The target is a DNA ligase from Aghbyvirus, or possibly one domain of it: MSKEWTENKGRQRSPVAKGTLIDVKVAIARHKGELIYAERYGDEAGKDVTDWNVTGNIGDVVAWRLHEPALADG

The starting design is a helical minibinder of 89 residues: SNELLEELLKKYPIKAVVRTYQILESGIRKLLEKNGLSPEEAQDGAEMLAQGAVIVVLMKGDEVPTEEEIEEYVAENADKFLEIMKAAQ

Folding the sequences together gives this model.
């Protein structure tokens, strides 16, 4: 998976049409006050990822890219 | 470190993992403050403990726990969390 990520600095609307398969980076924890991000692949836009605002909090989606068919590489 | 958190995201909706972490962090922070840690110490400890706790809670079960179940988990494991914090000092 070498495709570049598109940064999300905050948006009122999804950057892609509902149903588009995307990968996302999401803030899911903190460590020493800093957000920890995890990647999730092959999400259907508008299903789980519905809020594209970035507020510096847990739950922020800070990057996305179009999903490519998975290689056996996590 | 992020590998286990990413495993949770394969099993659960993002919103469920985020919510479970937030409830754990808040509950543990309050516990630590009640037991004499400063707000900063309690926040740092809660972040460390909640990161581990979210993995334990969600990897063991087949369902996302309710807020009440998460709060009960914090209460049931309070002595363990306090012991970990004491050893870290």
């Amino acid at each position: 998976m070498s495709k570049e990520w598109t940064e999300n600095k905050g948006r009122q609307r999804s950057p892609v049409a509902k149903g588009t398969l995307i990968d996302v980076k999401v803030a899911i924890a903190r460590h020493k006050g800093e957000l920890i991000y995890a990647e999730r692949y092959g999400d259907e836009a508008g299903k789980d990822v519905t809020d594209w605002n970035v507020t510096g909090n847990i739950g922020d989606v800070v990057a996305w890219r179009l999903h490519e068919p998975a290689l056996a590489d996590g | 470190s992020n590998e286990l958190l990413e495993e949770l995201l394969k099993k659960y909706p993002i919103k469920a993992v985020v919510r479970t972490y937030q409830i754990l962090e808040s509950g543990i922070r309050k516990l630590l403050e009640k037991n004499g840690l400063s707000p900063e110490e309690a926040q740092d400890g809660a972040e460390m403990l909640a990161q581990g706790a979210v993995i334990v809670v969600l990897m063991k079960g087949d369902e996302v726990p309710t807020e009440e179940e998460i709060e009960e988990y914090v209460a049931e494991n309070a002595d363990k969390f306090l012991e970990i914090m004491k050893a870290a000092q």

The site spans several target strands and their neighboring loops. It offers nonpolar side chains (Val26, Ile28, Ala29, Ala38, Ile58), charged ones (Arg30, Glu39, Arg40, Asp48) and backbone groups available for hydrogen bonding. All structures and outcomes here are computed predictions, and none is a laboratory measurement. Mutations are always in the binder, and each mutant is compared with its parent, the best design up to that point.

The first mutant changes Tyr12 to Phe, Ile14 to Tyr, Lys15 to Phe and Glu47 to Ala. In the parent, the Tyr12 backbone bonds to target Arg40, Ile14 nestles among target Val26, Arg40 and Asp48, Lys15 bonds to target Thr50, and Glu47 to the backbone of target Lys32 and Gly33. The mutant scores far below the parent and has no reliable pose. Crowding at position 14 and lost hydrogen bonds are both plausible causes.

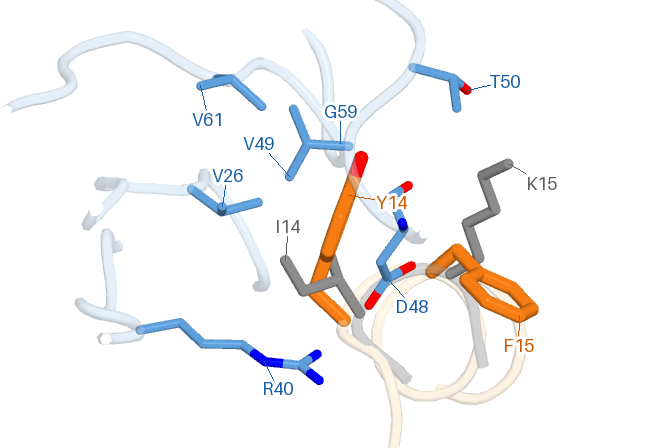
Ile14 to Tyr and Lys15 to Phe, overlaid on the parent's pose near target Val26, Asp48 and Thr50, with old side chains gray, new ones orange and target residues blue. Only one of the repeated predictions is pictured each time, with dashes for its possible hydrogen bonds; the text counts only contacts that most of the models share.

Next come Glu6 to Met, Val18 to Glu, Gln22 to Ala and Asp44 to Gln. Glu6 lies against target Ala38 and bonds to the Glu39 backbone, Val18 and Gln22 rest on target Ile58, and Asp44 grazes target Lys32. The set is predicted to be very damaging, leaving the binder's placement uncertain. A carboxylate beside nonpolar Ile58 may be part of the cost.

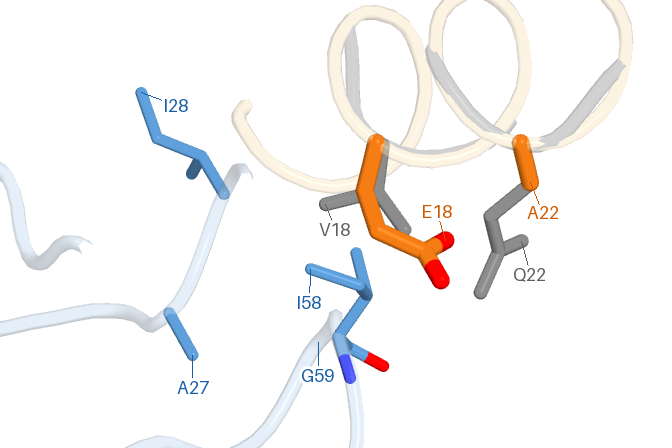
Val18 to Glu and Gln22 to Ala, overlaid on the parent's pose near target Ile58 and Gly59.

Another mutant combines Asn2 to Lys, Leu9 to Ile, Ile14 to Val and Glu25 to Tyr. Asn2 bonds to the backbone of target Tyr37, Leu9 and Ile14 both touch target Arg40, and Glu25 skims target Arg30. This is a much poorer predicted binder. Lys2 trades the hydrogen bond for contact with target Ile36 and Tyr25 makes no lasting contact, while Ile9 and Val14 keep the old partners. These contacts hardly explain so large a drop.

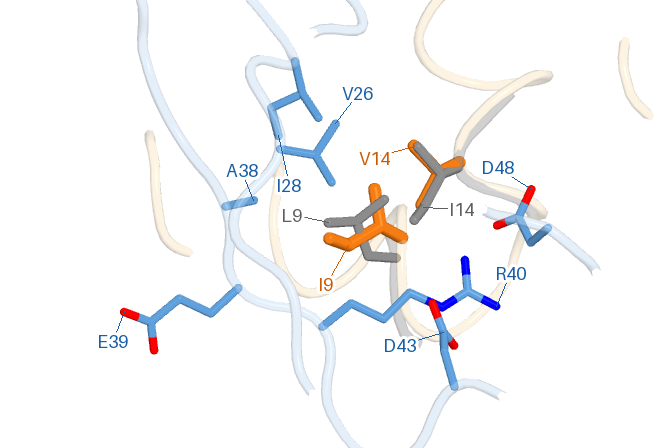
Ile14 to Val and Leu9 to Ile, with target Val26, Ile28, Ala38 and Arg40.

Glu6 to Ile and Ile14 to Leu alter a first-helix residue beside target Glu39 and a second-helix residue whose backbone bonds to target Asp48. Together they are predicted to weaken binding greatly. Ile6 now touches target Ile28 instead, and Leu14 keeps Val26 and Arg40 but loses Asp48. Binder Leu9 and Glu47 also give up contacts, which suggests that the interface shifts as a whole.

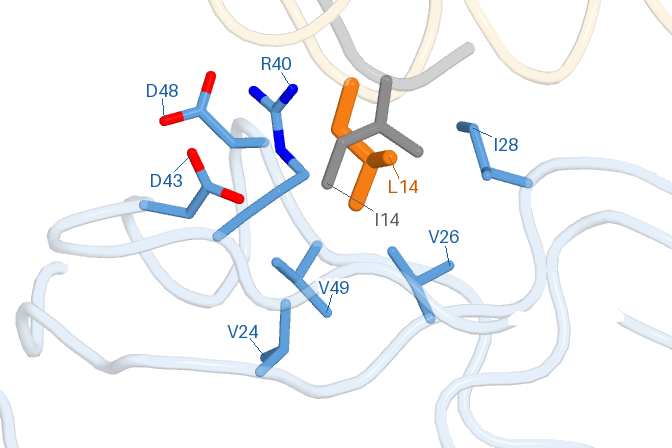
Ile14 to Leu, with target Val26, Arg40 and Asp48.

Asn2 to Gln, Glu6 to Val, Pro13 to Phe and Gln22 to Arg arrive together. Asn2 and Glu6 bond to the target backbone at Tyr37 and Glu39, Pro13 brushes target Arg40 and Asp48, and Gln22 meets target Ile58. The result scores far below the parent. No dependable pose emerges, so the cause is unclear, though replacing proline could loosen the loop before the second helix.

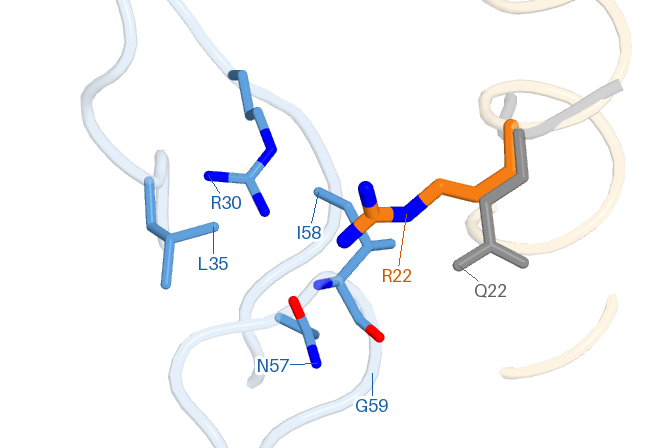
Gln22 to Arg, overlaid on the parent's pose near target Arg30, Asn57 and Ile58.

The next pair is Glu6 to Arg and Tyr21 to Phe. Glu6 sits near the like charge of target Glu39, while Tyr21, on the second helix, lies against target Ala29 and Ile58 and bonds to the Arg30 backbone. The mutant is a poorer predicted binder. Arg6 forms a salt bridge with Glu39, and Phe21 keeps the ring contacts but has no hydroxyl for the hydrogen bond. That loss may outweigh the new charge pair, although neither mutation is tested alone.

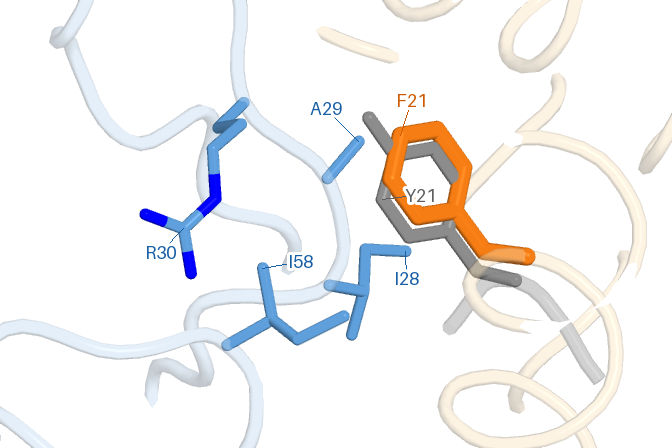
Tyr21 to Phe, with target Ala29, Arg30 and Ile58.

Asn2 to Ser, Leu9 to Arg, Ile14 to Ser and Glu25 to Ala replace residues facing target Tyr37, Ala38, Val26 and Arg30, respectively. Predicted binding weakens sharply, and the binder cannot be placed with confidence. Arg9 would bring positive charge toward target Arg40, and little Ser14 would probably leave Val26 poorly covered.

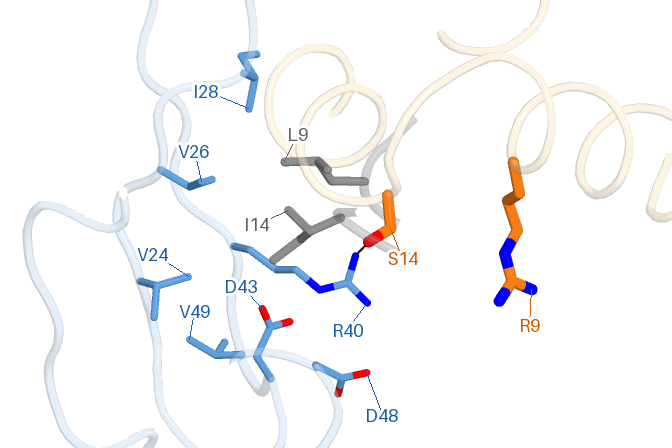
Ile14 to Ser and Leu9 to Arg, with target Val26, Ile28, Arg40 and Asp48.

Ile14 to Phe and Lys15 to Arg are joined by Ser26 to Asp and Ala53 to Ser. Ile14 sits on target Val26 and Lys15 bonds to target Thr50, while the other two have no regular partner. The combination is predicted to be severely damaging. There is no trustworthy pose to inspect, but a rigid ring may not fit the space that isoleucine fills.

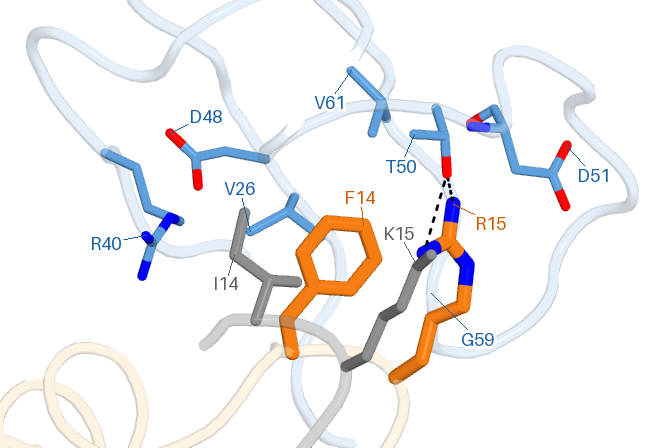
Ile14 to Phe and Lys15 to Arg, with target Val26, Asp48 and Thr50.

A more hydrophobic mutant carries Leu9 to Trp, Lys15 to Leu, Tyr21 to Phe and Gln22 to Phe. Leu9 contacts target Ala38 and Arg40, Lys15 and Tyr21 bond to target Thr50 and Arg30, and Gln22 touches target Ile58. It scores far below the parent, with no settled binding mode. Extra nonpolar surface probably cannot repay lost hydrogen bonds and a changed shape.

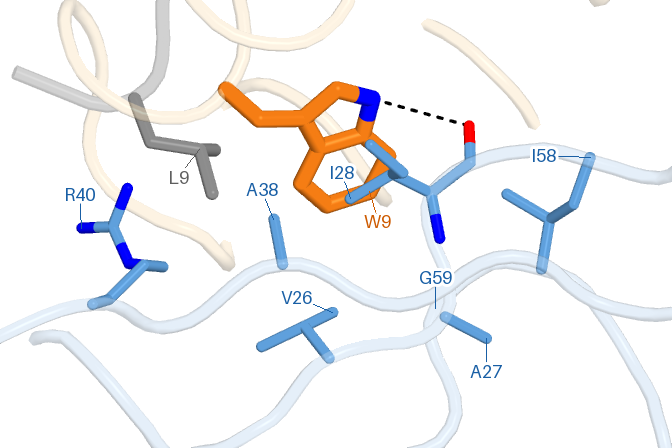
Leu9 to Trp, with target Ile28, Ala38 and Arg40.

Leu5 to Gln is paired with Tyr21 to Phe. Leu5 leans on target Ile28 from the first helix, and Tyr21 bonds to the backbone of target Arg30. The pair makes a much poorer predicted binder. Gln5 leaves the target, Phe21 lacks the hydrogen bond, and binder Leu9 slips off target Ala38. New contacts elsewhere, including a salt bridge from binder Glu47 to Arg30, apparently fail to compensate.

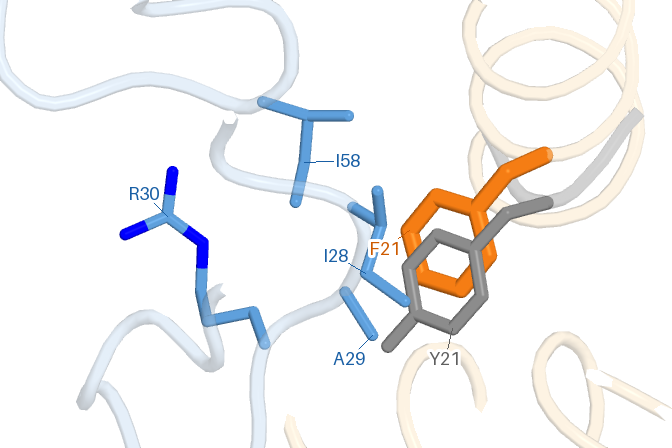
Tyr21 to Phe, with target Ile28, Ala29, Arg30 and Ile58.

Leu9 to Thr and Glu47 to Gln affect separate patches: Leu9 covers target Ala38 and Arg40, while Glu47 reaches from the third helix to the target's Lys32 and Gly33 backbone. Binding is predicted to weaken greatly, and the pose becomes uncertain. Threonine offers less nonpolar reach than leucine, and a neutral amide may hold backbone NH groups less well than a carboxylate. Either could be responsible.

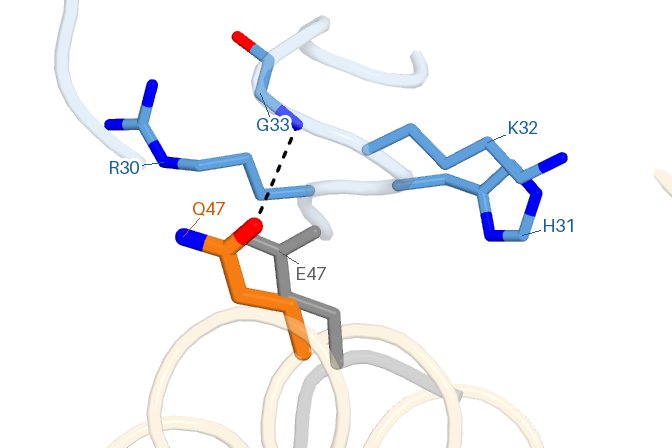
Glu47 to Gln, with target Arg30, His31, Lys32 and Gly33.

With Glu6 to His and Pro13 to Trp, aromatic rings replace a neighbor of target Glu39 and a loop residue in light contact with target Arg40 and Asp48. This mutant scores far below the parent and yields no convincing complex. Proline may matter more for shaping the loop than for touching the target, but His6 could share the blame.

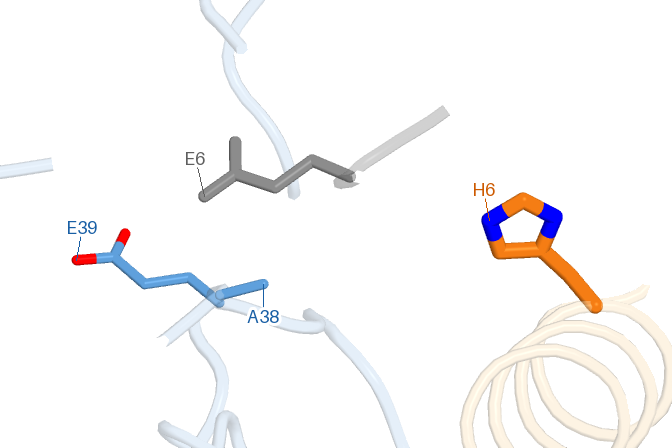
Glu6 to His, overlaid on the parent's pose near target Ala38 and Glu39.

Lys15 to Glu, Val18 to Lys, Tyr21 to Phe and Glu47 to Asp come next. Val18 rests on target Ile58 and Gly59, and the others hydrogen-bond to target Thr50, Arg30 and the Lys32 loop. The predicted damage is large, and no pose is well supported. All of those bonds are put at risk, and Lys18 would probably bury a charge against Ile58.

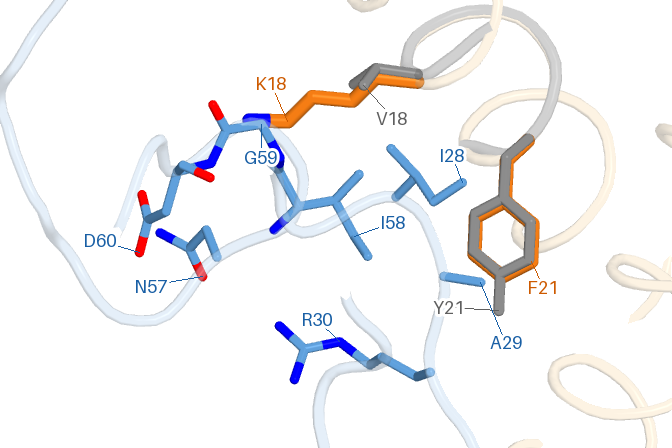
Val18 to Lys and Tyr21 to Phe, overlaid on the parent's pose near target Arg30, Ile58 and Gly59.

Leu9 to Met and Tyr12 to Ala change two neighbors of target Arg40, one packed against it and one bonded to it through the binder's backbone. They are predicted to be tolerated, scoring about level with the parent, and are not carried forward. Met9 touches target Ile28 and Ala38, and Ala12 keeps the backbone bond. Flexible methionine seems able to stand in for leucine, and a backbone bond needs no aromatic ring.

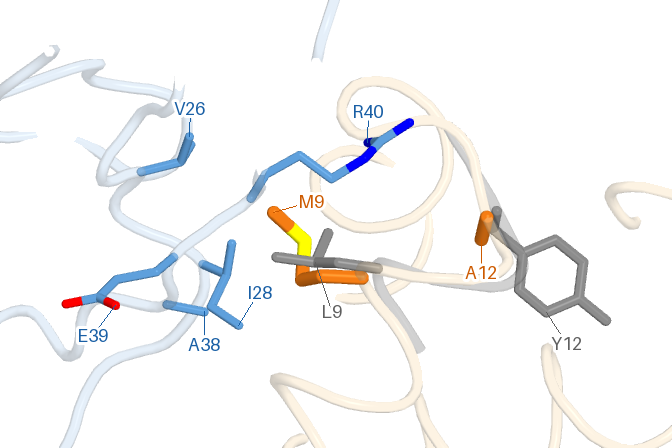
Leu9 to Met and Tyr12 to Ala, with target Ile28, Ala38 and Arg40.

Another pair is Glu6 to Asn and Gln51 to Lys. Glu6 bonds to the backbone of target Glu39 close to its negative side chain, while Gln51, on the third helix, only skims target Arg30, His31 and Ile36. This is a better predicted binder, and it becomes the parent. Asn6 keeps the hydrogen bond and lies against Glu39, and Lys51 rests on target Ala29 and Ile36. Relief of charge repulsion, added packing, or both could explain the gain.

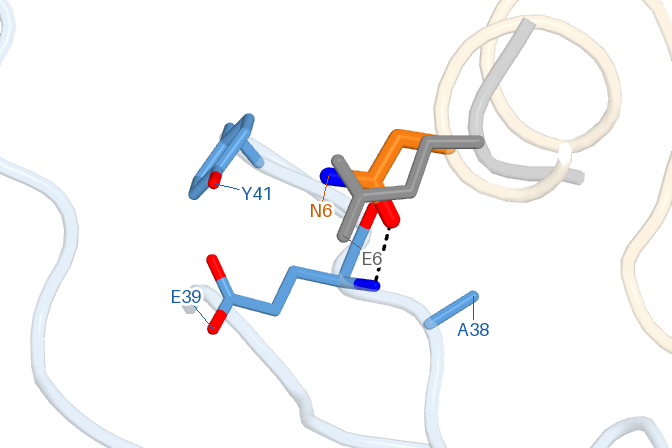
Glu6 to Asn, with target Ala38, Glu39 and Tyr41.

On this parent come Leu9 to Phe, Val17 to Arg, Glu47 to Gln and Lys51 to Asn. Leu9 and Val17 both touch target Ile28, Glu47 holds the target's Lys32 loop, and Lys51 meets target Ala29 and Ile36. The mutant scores far below its parent and lacks a reliable pose. Bulk and charge around nonpolar Ile28 are likely liabilities, as is losing the carboxylate.

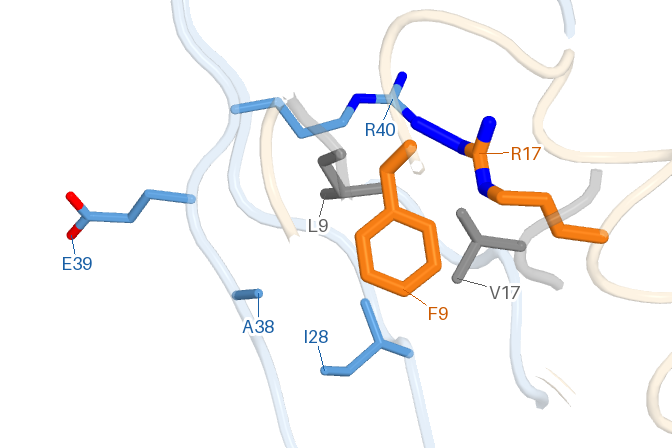
Leu9 to Phe and Val17 to Arg, with target Ile28, Ala38 and Arg40.

The following mutant has Leu5 to Gly, Tyr12 to Phe, Lys51 to Thr and Gly61 to Ser. Leu5 contacts target Ile28, Tyr12 now only grazes target Arg40, Lys51 lies on target Ala29 and Ile36, and Gly61 sits in a loop with no steady partner. The set is predicted to be advantageous, and all four mutations pass into the new parent. Thr51 keeps Ala29 and bonds to the backbone of target Arg30, while the Phe12 backbone bonds to Arg40. Gly5 scarcely reaches the target, and Ser61 stays clear. The added hydrogen bonds plausibly help, but no single mutation can be credited.

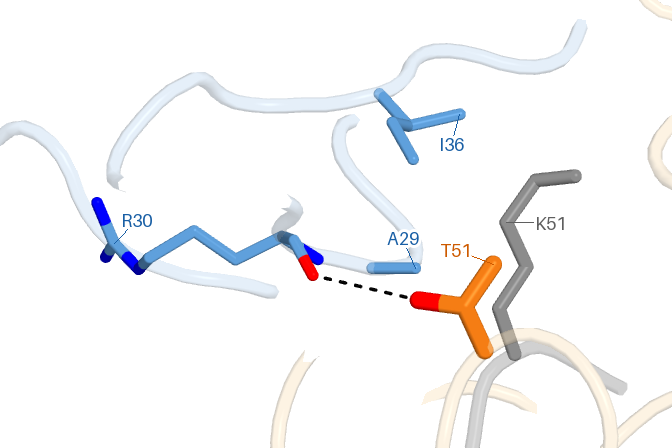
Lys51 to Thr, with target Ala29, Arg30 and Ile36.

Gly5 to Trp and Phe81 to Tyr change a residue in faint contact with target Ile28 and Ala38 and a fourth-helix residue outside the interface. They are predicted to weaken binding. Trp5 settles on target Ile28 and Ala29, but binder Leu9 loses target Ile28 and Glu39, and binder Thr51 loses Ala29. The large ring appears to displace existing contacts, though an effect of Tyr81 cannot be excluded.

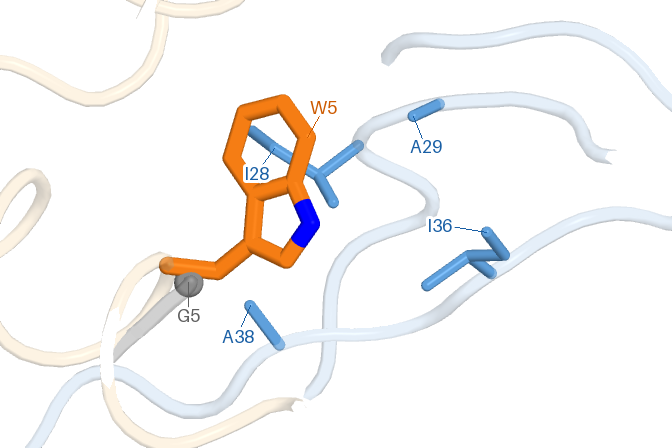
Gly5 to Trp, with target Ile28, Ala29, Ile36 and Ala38.

Asn2 to Leu, Leu9 to Lys, Pro13 to Lys and Glu47 to Gln are tried together. Asn2 and Glu47 bond to the target backbone, while Leu9 and Pro13 lie by target Arg40. The outcome is a far poorer predicted binder whose placement is unresolved. The lysines may be repelled by Arg40, and Leu2 has no side-chain group for hydrogen bonding.

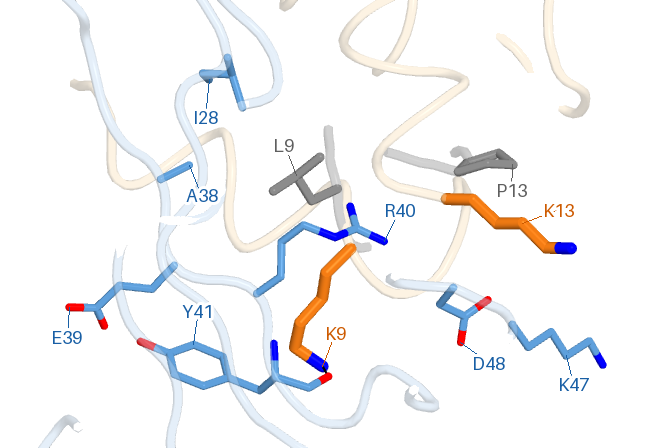
Leu9 to Lys and Pro13 to Lys, with target Ile28, Arg40 and Asp48.

The best design overall scores above the start and carries Leu5 to Gly, Glu6 to Asn, Tyr12 to Phe, Gln51 to Thr and Gly61 to Ser: SNELGNELLKKFPIKAVVRTYQILESGIRKLLEKNGLSPEEAQDGAEMLATGAVIVVLMKSDEVPTEEEIEEYVAENADKFLEIMKAAQ

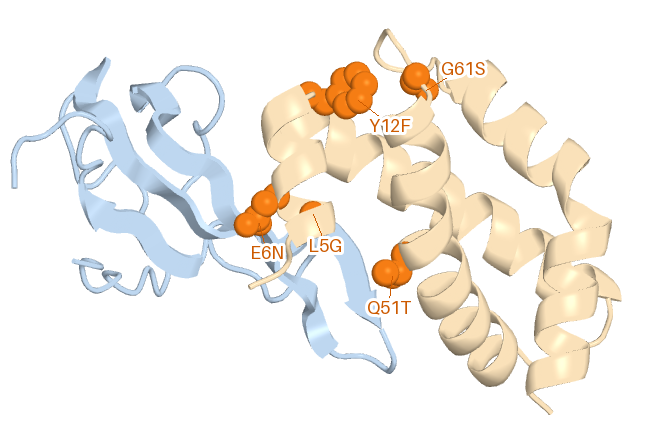
The final complex, with the target pale blue, the binder pale orange and side chains that differ from the start as orange spheres.

Against this target, the predictions favor a center of moderately sized aliphatic side chains: binder Leu9 on target Ile28, Ala38 and Arg40, binder Ile14 on target Val26, Arg40 and Asp48, and binder Val17 and Val18 on target Ile28 and Ile58, respectively. Methionine appears acceptable at position 9, whereas every mutant that replaces Ile14 scores far lower.

Around that center, they favor hydrogen bonds, mostly to the target's backbone. Binder Asn2 and Asn6 reach target Tyr37 and Glu39, binder Tyr21 and Thr51 offer hydroxyls to target Arg30, binder Glu47 holds target Lys32 and Gly33, and binder Lys15 bonds to target Thr50. Binder position 12 works through its own backbone and seems permissive, and position 5 can be as small as glycine.

The predictions argue against charges or large rings in the aliphatic center, against replacing binder Pro13, and against giving up the binder's Tyr21 hydroxyl or Glu47 side chain. Since every mutant carries several mutations, these preferences are inferences from combinations. Together they favor a binder that covers the target's nonpolar patch without crowding it and meets the surrounding backbone with well-placed polar groups.